Mutating a minibinder against an ArnR1-like winged helix-turn-helix protein

The target was an ArnR1-like winged helix-turn-helix domain-containing protein from unclassified Thermoplasmatales, or possibly one domain of it: MENELELIKRHIHVFKILKEKQPLGINKLSEITKYPKHMIRYSLRILEQDKLIKPSSKGAITSKESSEVMKLFKKSLDKIGRTIEEIKREN

The starting design was a 91-residue minibinder: SLKEILKDQREVDKIMMELYEYIDEELDDDEDGYSLEEDEKLLKKYNKPSKEALEKAKKYSLKHRVIAALFDQMPDDQKEAFEKLLEKKIQ

Structure prediction before any mutation:
């Protein structure tokens, strides 16, 4: 089983592929990414939960909110990184 | 707590991945797509994970997943400091 960081990397990888090549279904995503279909299914569930993607008649697509959601996520990653550096300095 | 978040996420991830793997082995995929309605129908058919577990997992965004993953990999003597510095950012 993937560790938590590898799971997150997979979710982001799937999102990037959709951003570039949407709409894509589970089989095509599995073919492109080389992840098994069950891993793709779960990644899509997580991405939909966070409002990054949604279903369409032709497969998964990015939502119109996705750019703002990703922007806020990247800002959060920067803040977490600064917090880690603060811990390292204080020790 | 970050330890509780990590535990909740691990449990749901494991259950969901095992269920999707079973479903994909049993299904004959004629048509490529992605449907929230079909996904929820399949989860209900196999009665897993519990409704309570799913609602708990929905509370936690990709940001929370990153934070929990980093907490898990952090040396034990740094975990308390990390959680305290991020306290407001998670709430």
């Amino acid at each position: 089983m993937e560790n938590e960081l590898e799971l997150i990397k997979r979710h982001i990888h799937v999102f990037k592929i959709l951003k570039e090549k949407q709409p894509l279904g589970i089989n095509k995503l599995s073919e492109i990414t080389k992840y098994p279909k069950h891993m793709i299914r779960y990644s899509l569930r997580i991405l939909e939960q966070d409002k990054l993607i949604k279903p369409s008649s032709k497969g998964a697509i990015t939502s119109k909110e996705s750019s703002e959601v990703m922007k806020l996520f990247k800002k959060s990653l920067d803040k977490i990184g600064r917090t880690i550096e603060e811990i390292k300095r204080e020790n | 707590s970050l330890k509780e978040i990590l535990k909740d996420q691990r449990e749901v991830d494991k259950i969901m991945m095992e269920l999707y793997e079973y479903i994909d082995e049993e299904l004959d995929d004629d048509e490529d797509g992605y449907s929230l309605e079909e996904d929820e129908k399949l989860l209900k058919k196999y009665n897993k994970p519990s409704k309570e577990a799913l609602e708990k997992a929905k509370k936690y965004s990709l940001k929370h997943r990153v934070i929990a993953a980093l907490f898990d990999q952090m040396p034990d003597d740094q975990k308390e400091a990390f959680e305290k510095l991020l306290e407001k950012k998670i709430q």

The site on the target was largely helical. It included a basic stretch from Lys37 to Arg45, a patch around Leu44 and Pro55, and a hydrophobic face running from Ile8 and Phe73 to Ile87, beside Glu86 and Glu90.

All structures and effects on binding were computed rather than measured. Each variant was compared with its parent, the best design so far. Throughout, mutated residues belong to the binder, and the residues they touch belong to the target.

The first variant combined p.Gly33Arg and p.Leu62Val. Gly33 had shared a backbone hydrogen bond with Ile26, while Leu62 lay against His11, Asp50 and Phe73. The modelled interaction got weaker. Arginine lost the backbone bond, perhaps because the loop needed glycine's flexibility, and valine did not reach His11.

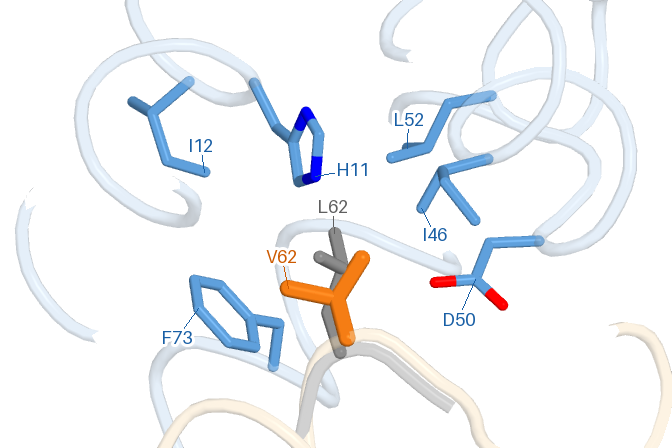
Binder p.Leu62Val near target His11, Asp50 and Phe73, with the old side chain gray, the new one orange and target residues blue. The close-ups each come from a single predicted structure, whose polar contacts are dashed; the discussion ignores those that don't recur across predictions.

Next came p.Asp29Gln and p.Arg65Trp, where aspartate had brushed Asn27 and arginine had rested on Ile8. This pair made the modelled interaction far weaker. Glutamine hydrogen-bonded to Arg41, and tryptophan covered Leu7 and Ile8, apparent gains that did not explain the decline.

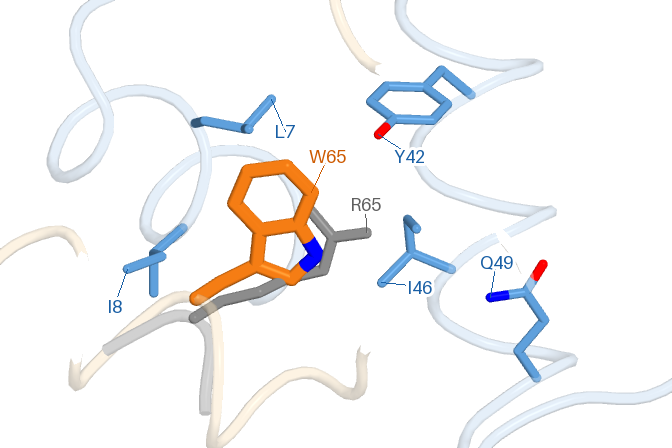
Binder p.Arg65Trp near target Leu7 and Ile8.

With p.Tyr34Arg and p.Phe82Gln, a loop tyrosine lying across Leu44, Ile53 and Pro55 was replaced along with a phenylalanine touching Ile87. The modelled interaction weakened, and the binder shifted. Both rings' packing largely vanished, and Arg34 sat near Arg41, where like charges probably repelled.

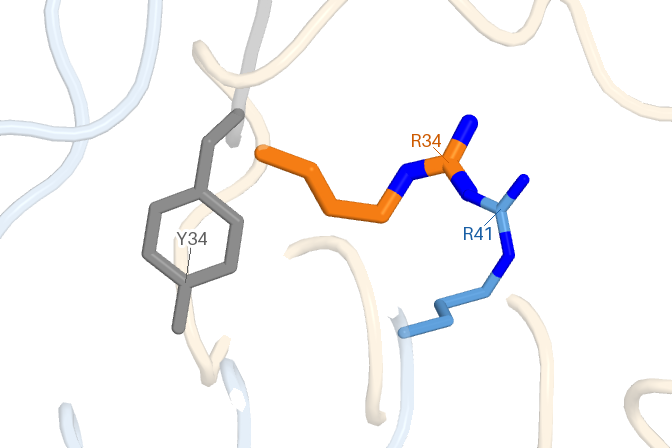
Binder p.Tyr34Arg near target Arg41, with the old binder laid onto the new pose.

The mutations p.Tyr20Leu and p.Leu54Ile changed a ring set against His38, Arg41 and Tyr42 and a leucine grazing Arg45. A weaker modelled interaction followed. Both replacements kept the same neighbours, so the cause was unclear, though a flat ring may have fitted position 20 better.

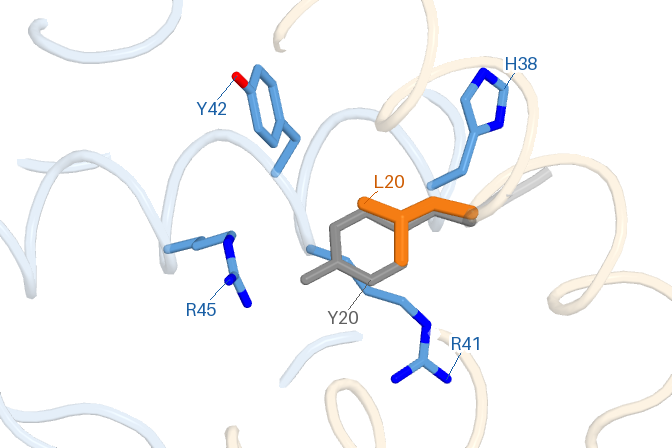
Binder p.Tyr20Leu beside target His38, Arg41 and Tyr42.

Another variant paired p.Leu36Pro with p.Ala57Val. Leu36 had touched Glu48 and Pro55, while Ala57 scarcely reached Gln49. The modelled interaction got stronger, and both mutations were carried forward. Proline kept leucine's partners, and valine made no lasting contact. Proline may have steadied the preceding loop, since binder Leu27 now met Arg41 and binder Asp28 formed a salt bridge with Lys37.

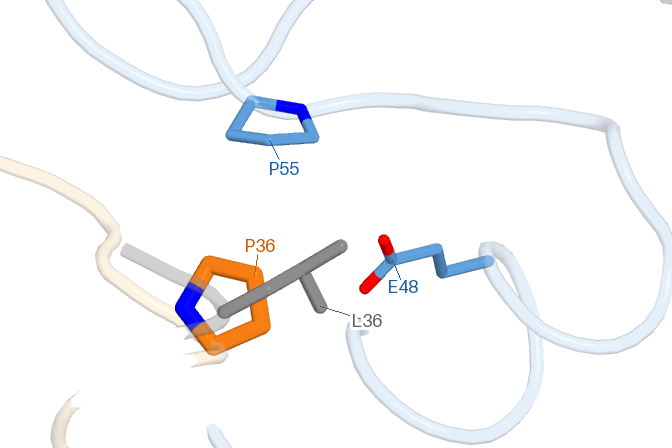
Binder p.Leu36Pro beside target Glu48 and Pro55.

On this parent, p.Arg10Pro removed an arginine paired with Glu4, and p.Leu85Phe a leucine against Thr83 and Ile87. The modelled interaction became weaker. Proline touched Glu4 without the salt bridge and may have strained its helix, while phenylalanine retained only Thr83.

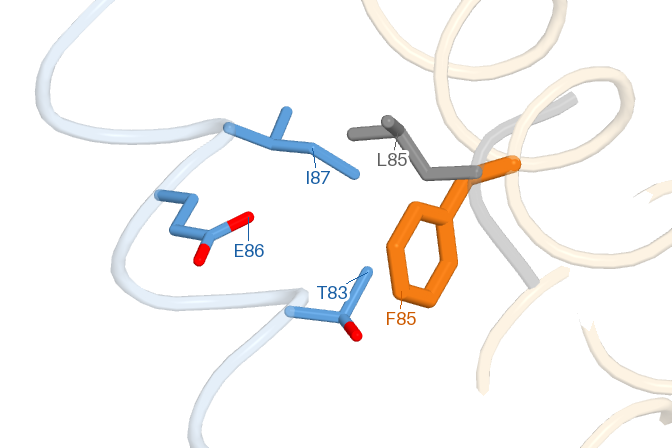
Binder p.Leu85Phe near target Thr83, Glu86 and Ile87.

Then p.Tyr34Leu was tried with p.Pro36Tyr. Tyr34 had covered the Leu44 patch and hydrogen-bonded to Glu48, and Pro36 had met Glu48 and Pro55. The result was a weaker modelled interaction. Tyr36 bonded to Glu48 and the Leu44 backbone, but Leu34, though reaching Ile26, lost Ile53, Lys54 and Gly59. Reduced coverage or the loss of proline's rigidity could have been responsible.

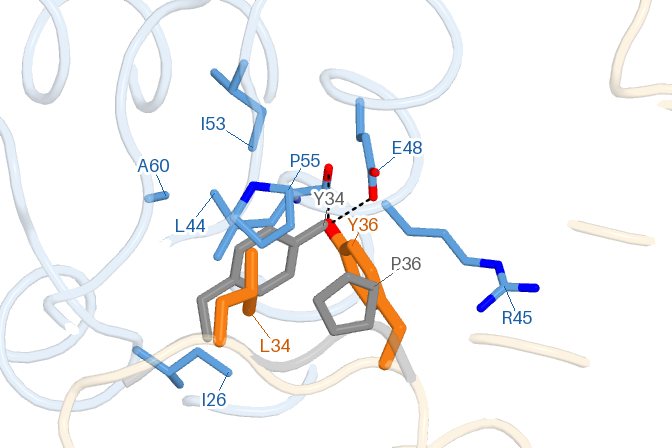
Binder p.Tyr34Leu and p.Pro36Tyr near target Leu44, Glu48 and Pro55.

The pair p.Asp24Tyr and p.Asp72Met replaced one aspartate loosely adjoining Lys37, His38 and Arg41, and another near the similarly charged Glu4. The modelled interaction came out weaker. Tyrosine leaned on Lys37, and methionine hardly met Glu4. Losing negative charge beside the basic stretch may have outweighed any relief from repulsion.

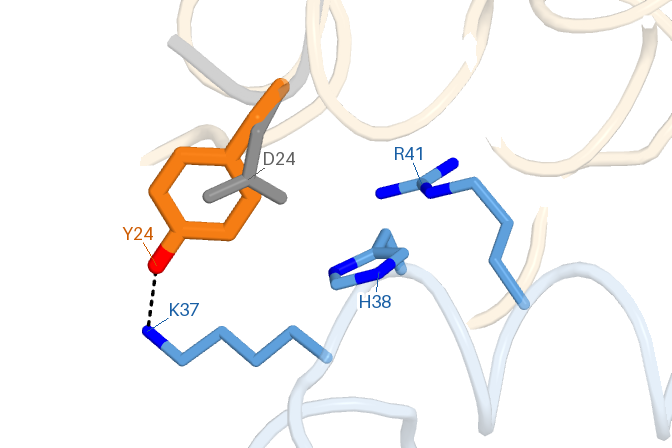
Binder p.Asp24Tyr near target Lys37, His38 and Arg41.

In the variant with p.Lys63Thr and p.Leu85Lys, the old lysine had touched Ser76, and the old leucine Thr83 and Ile87. The modelled interaction grew far stronger, making this the new parent. Thr63 stayed against Ser76. Lys85 kept leucine's contacts and added salt bridges to Glu86 and Glu90. Its hydrocarbon stem and charged tip plausibly suited this mixed surface, although neither mutation was tested alone.

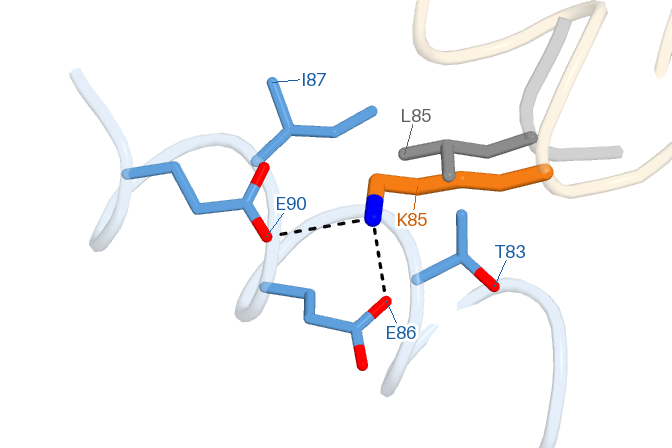
Binder p.Leu85Lys beside target Thr83, Glu86, Ile87 and Glu90.

Next, p.Tyr34Trp and p.Glu40Asn altered the ring on the Leu44 patch and a glutamate salt-bridged to Arg45. The modelled interaction was about unchanged, and the parent stayed. Tryptophan covered much the same surface and asparagine hydrogen-bonded to Arg45, so each apparently filled the old role.

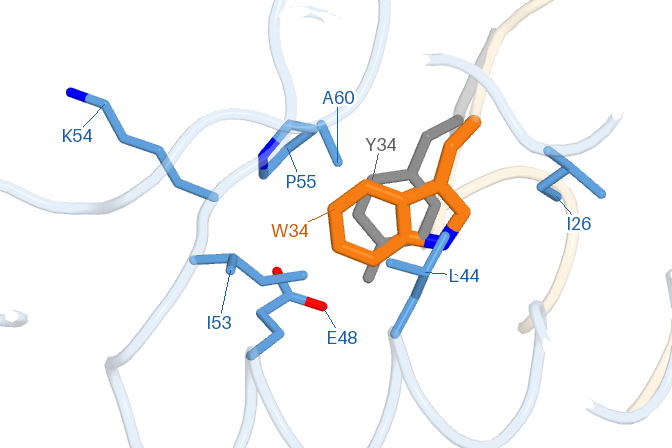
Binder p.Tyr34Trp near target Ile26, Leu44, Ile53 and Pro55.

The mutations p.Met16Lys and p.Ala69Gly affected a methionine against Tyr42 and Arg45 and an alanine against Glu4 and Leu5. Here the modelled interaction weakened sharply. Lysine brought positive charge close to Arg45, and glycine only skimmed alanine's partners. Repulsion, lost packing and a more flexible helix could all have contributed.

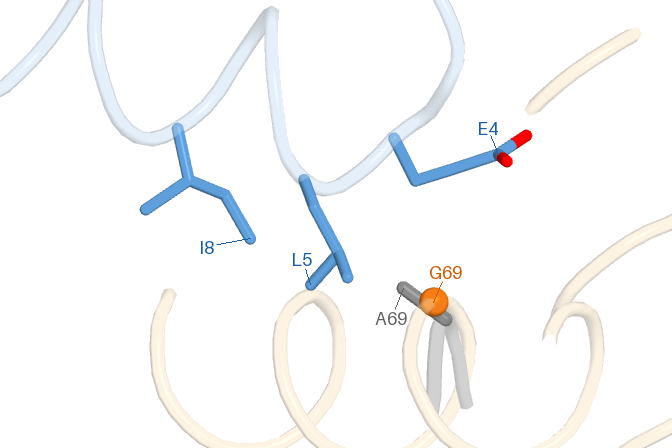
Binder p.Ala69Gly near target Glu4, Leu5 and Ile8.

With p.Leu43Ala and p.Ile67Val, a leucine grazing Arg45 and an isoleucine resting on Ile80 were shortened. The modelled interaction got weaker. Alanine had no steady partner, while valine still met Ile80, perhaps less snugly.

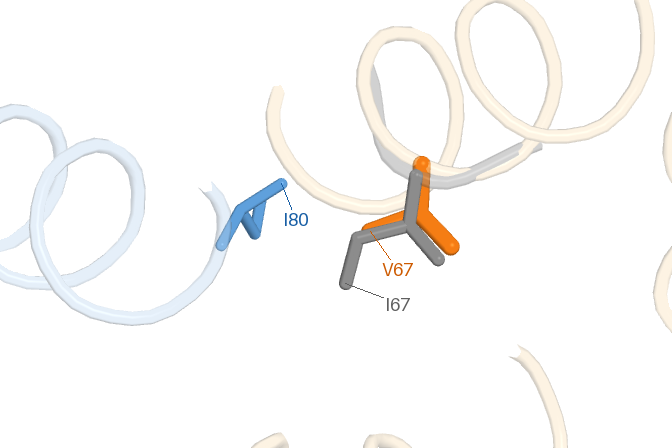
Binder p.Ile67Val beside target Ile80.

Then came p.Leu62Ile and p.Val66Arg. Leu62 had touched Phe73 and bonded through its backbone to Asp50, while Val66 sat among Ile8, Phe73 and Leu77. A far weaker modelled interaction resulted. Isoleucine preserved leucine's contacts, but arginine lost Ile8 and put a charge on a hydrophobic surface, making it the likelier cause.

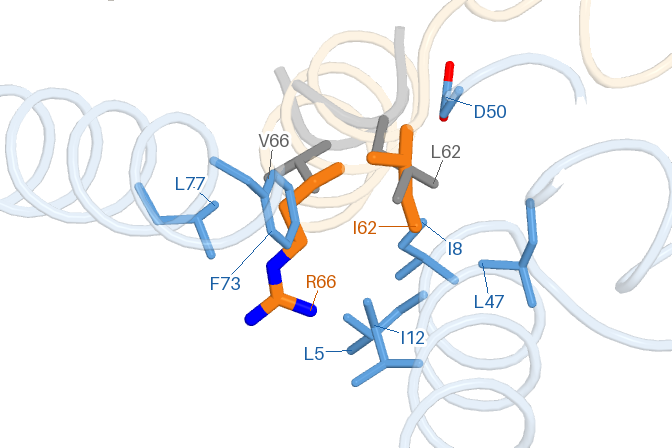
Binder p.Leu62Ile and p.Val66Arg near target Ile8, Asp50, Phe73 and Leu77.

Another variant joined p.Asp32Glu to p.Leu62Trp. Asp32 had hydrogen-bonded to the backbone of Ile26, Asn27 and Lys28, and Leu62 had adjoined Asp50 and Phe73. The modelled interaction weakened. Tryptophan reached further, to His11, Ile12 and Leu47 among others, but glutamate lost the backbone bonds, probably because it was too long for that geometry.

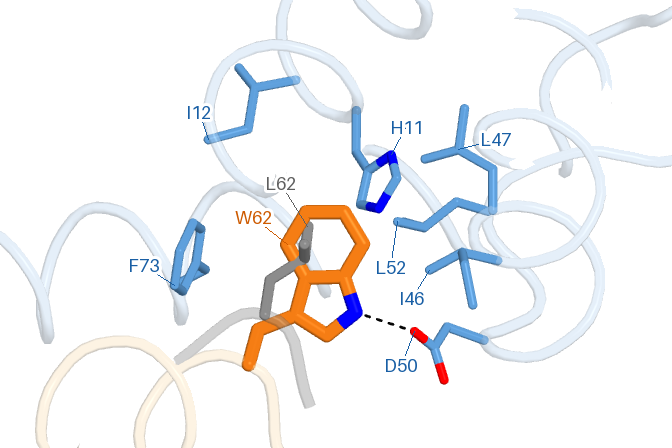
Binder p.Leu62Trp among target His11, Ile12, Leu47, Asp50 and Phe73.

The pair p.Tyr20Phe and p.Leu62Ile revisited the ring against His38, Arg41 and Tyr42 and the leucine beside Asp50 and Phe73. The modelled interaction held roughly level, and the parent was retained. Phenylalanine kept the same partners, suggesting that the hydroxyl was dispensable. Isoleucine added Ile46, and its tolerance here further implicated binder Arg66 in the earlier decline.

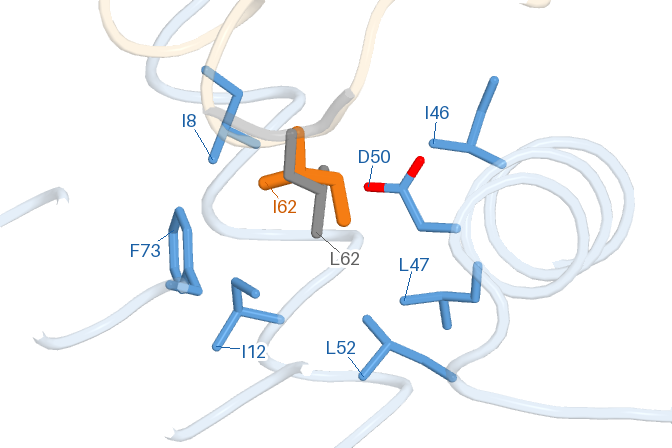
Binder p.Leu62Ile near target Ile46, Asp50 and Phe73.

With p.Tyr34Glu and p.Leu70Met, the ring on the Leu44 patch and a leucine touching Leu5 were exchanged. The modelled interaction turned weaker. Methionine kept Leu5 and reached Ile84, but glutamate merely brushed Ile26, so the uncovered patch was the probable cost.

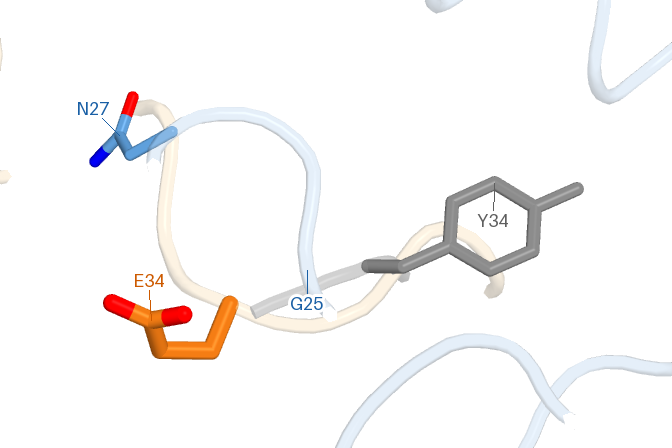
Binder p.Tyr34Glu near target Gly25 and Asn27, with the old binder laid onto the new pose.

The mutations p.Met17Gln and p.Leu27Ile changed a methionine against Met39 and Tyr42 and a leucine whose backbone bonded to Arg41. The modelled interaction stayed much the same, and neither was adopted. Glutamine kept Tyr42 and traded Met39 for a hydrogen bond to Arg10, while isoleucine touched Arg41 without the bond. Gains and losses may have cancelled.

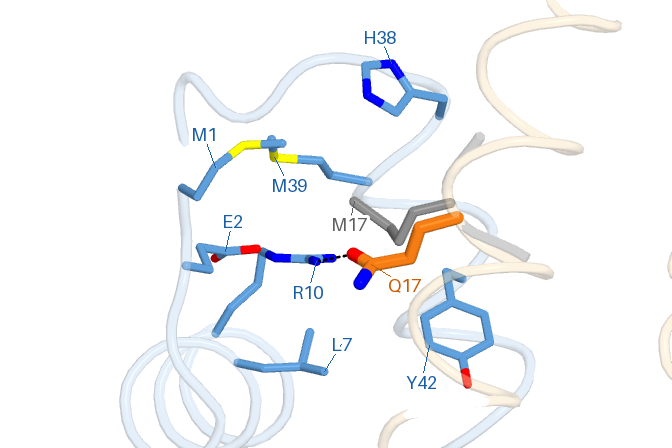
Binder p.Met17Gln near target Arg10, Met39 and Tyr42.

The mutation p.Tyr34Glu was also paired with p.Leu70Gln, again replacing the residues on the Leu44 patch and Leu5. The modelled interaction was weaker than the parent's. Glutamine met Ile84 instead of Leu5, and glutamate hydrogen-bonded to Ile26 and Asn27, which apparently did not make up for the lost packing.

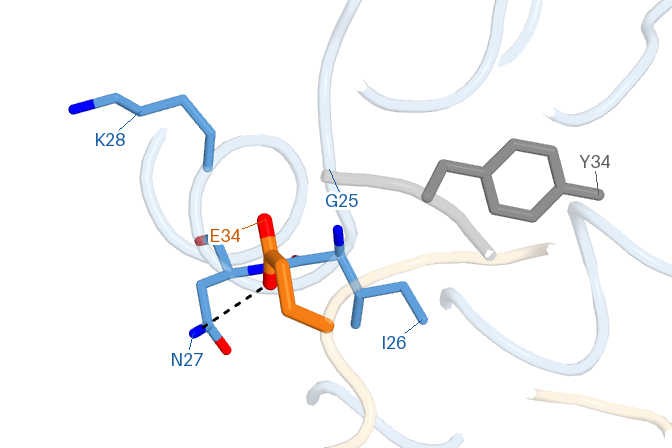
Binder p.Tyr34Glu near target Ile26 and Asn27, with the old binder laid onto the new pose.

The best design carried p.Leu36Pro, p.Ala57Val, p.Lys63Thr and p.Leu85Lys, and its modelled interaction was far stronger than the starting design's, with a confidently predicted interface: SLKEILKDQREVDKIMMELYEYIDEELDDDEDGYSPEEDEKLLKKYNKPSKEALEKVKKYSLTHRVIAALFDQMPDDQKEAFEKKLEKKIQ

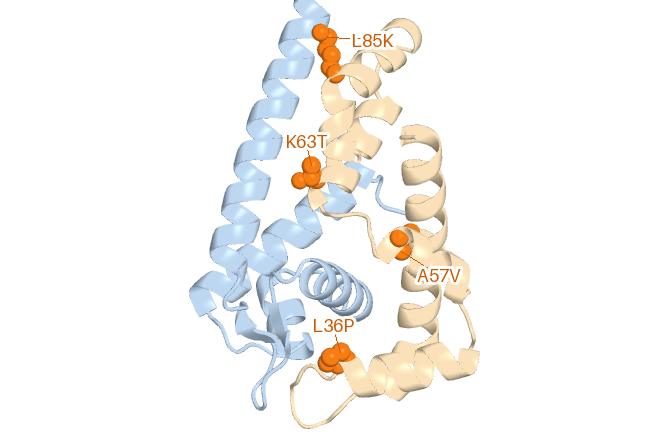
The whole final complex, with the target pale blue, the binder pale orange and side chains that differ from the start as orange spheres.

Because mutations came in pairs, the preferences at single positions remained inferences. Along the target's hydrophobic face, the predictions favored a binder with leucine or isoleucine at 62 and nonpolar Val66, Ile67, Ala69 and Leu70. At the acidic end they favored binder Lys85, introduced with Thr63, reaching target Glu86 and Glu90.

In the binder's loop, they favored Asp32 and Gly33 against the target backbone, tyrosine or tryptophan at 34 over target Leu44 and Pro55, and then Pro36, introduced with Val57. Facing the target's basic stretch, they favored Met16, an aromatic ring at 20 and an acid at 24. They disfavored positive charge close to target Arg41 or Arg45, a charge at binder position 66, shortened hydrophobic side chains, and any tested replacement that removed the ring at 34.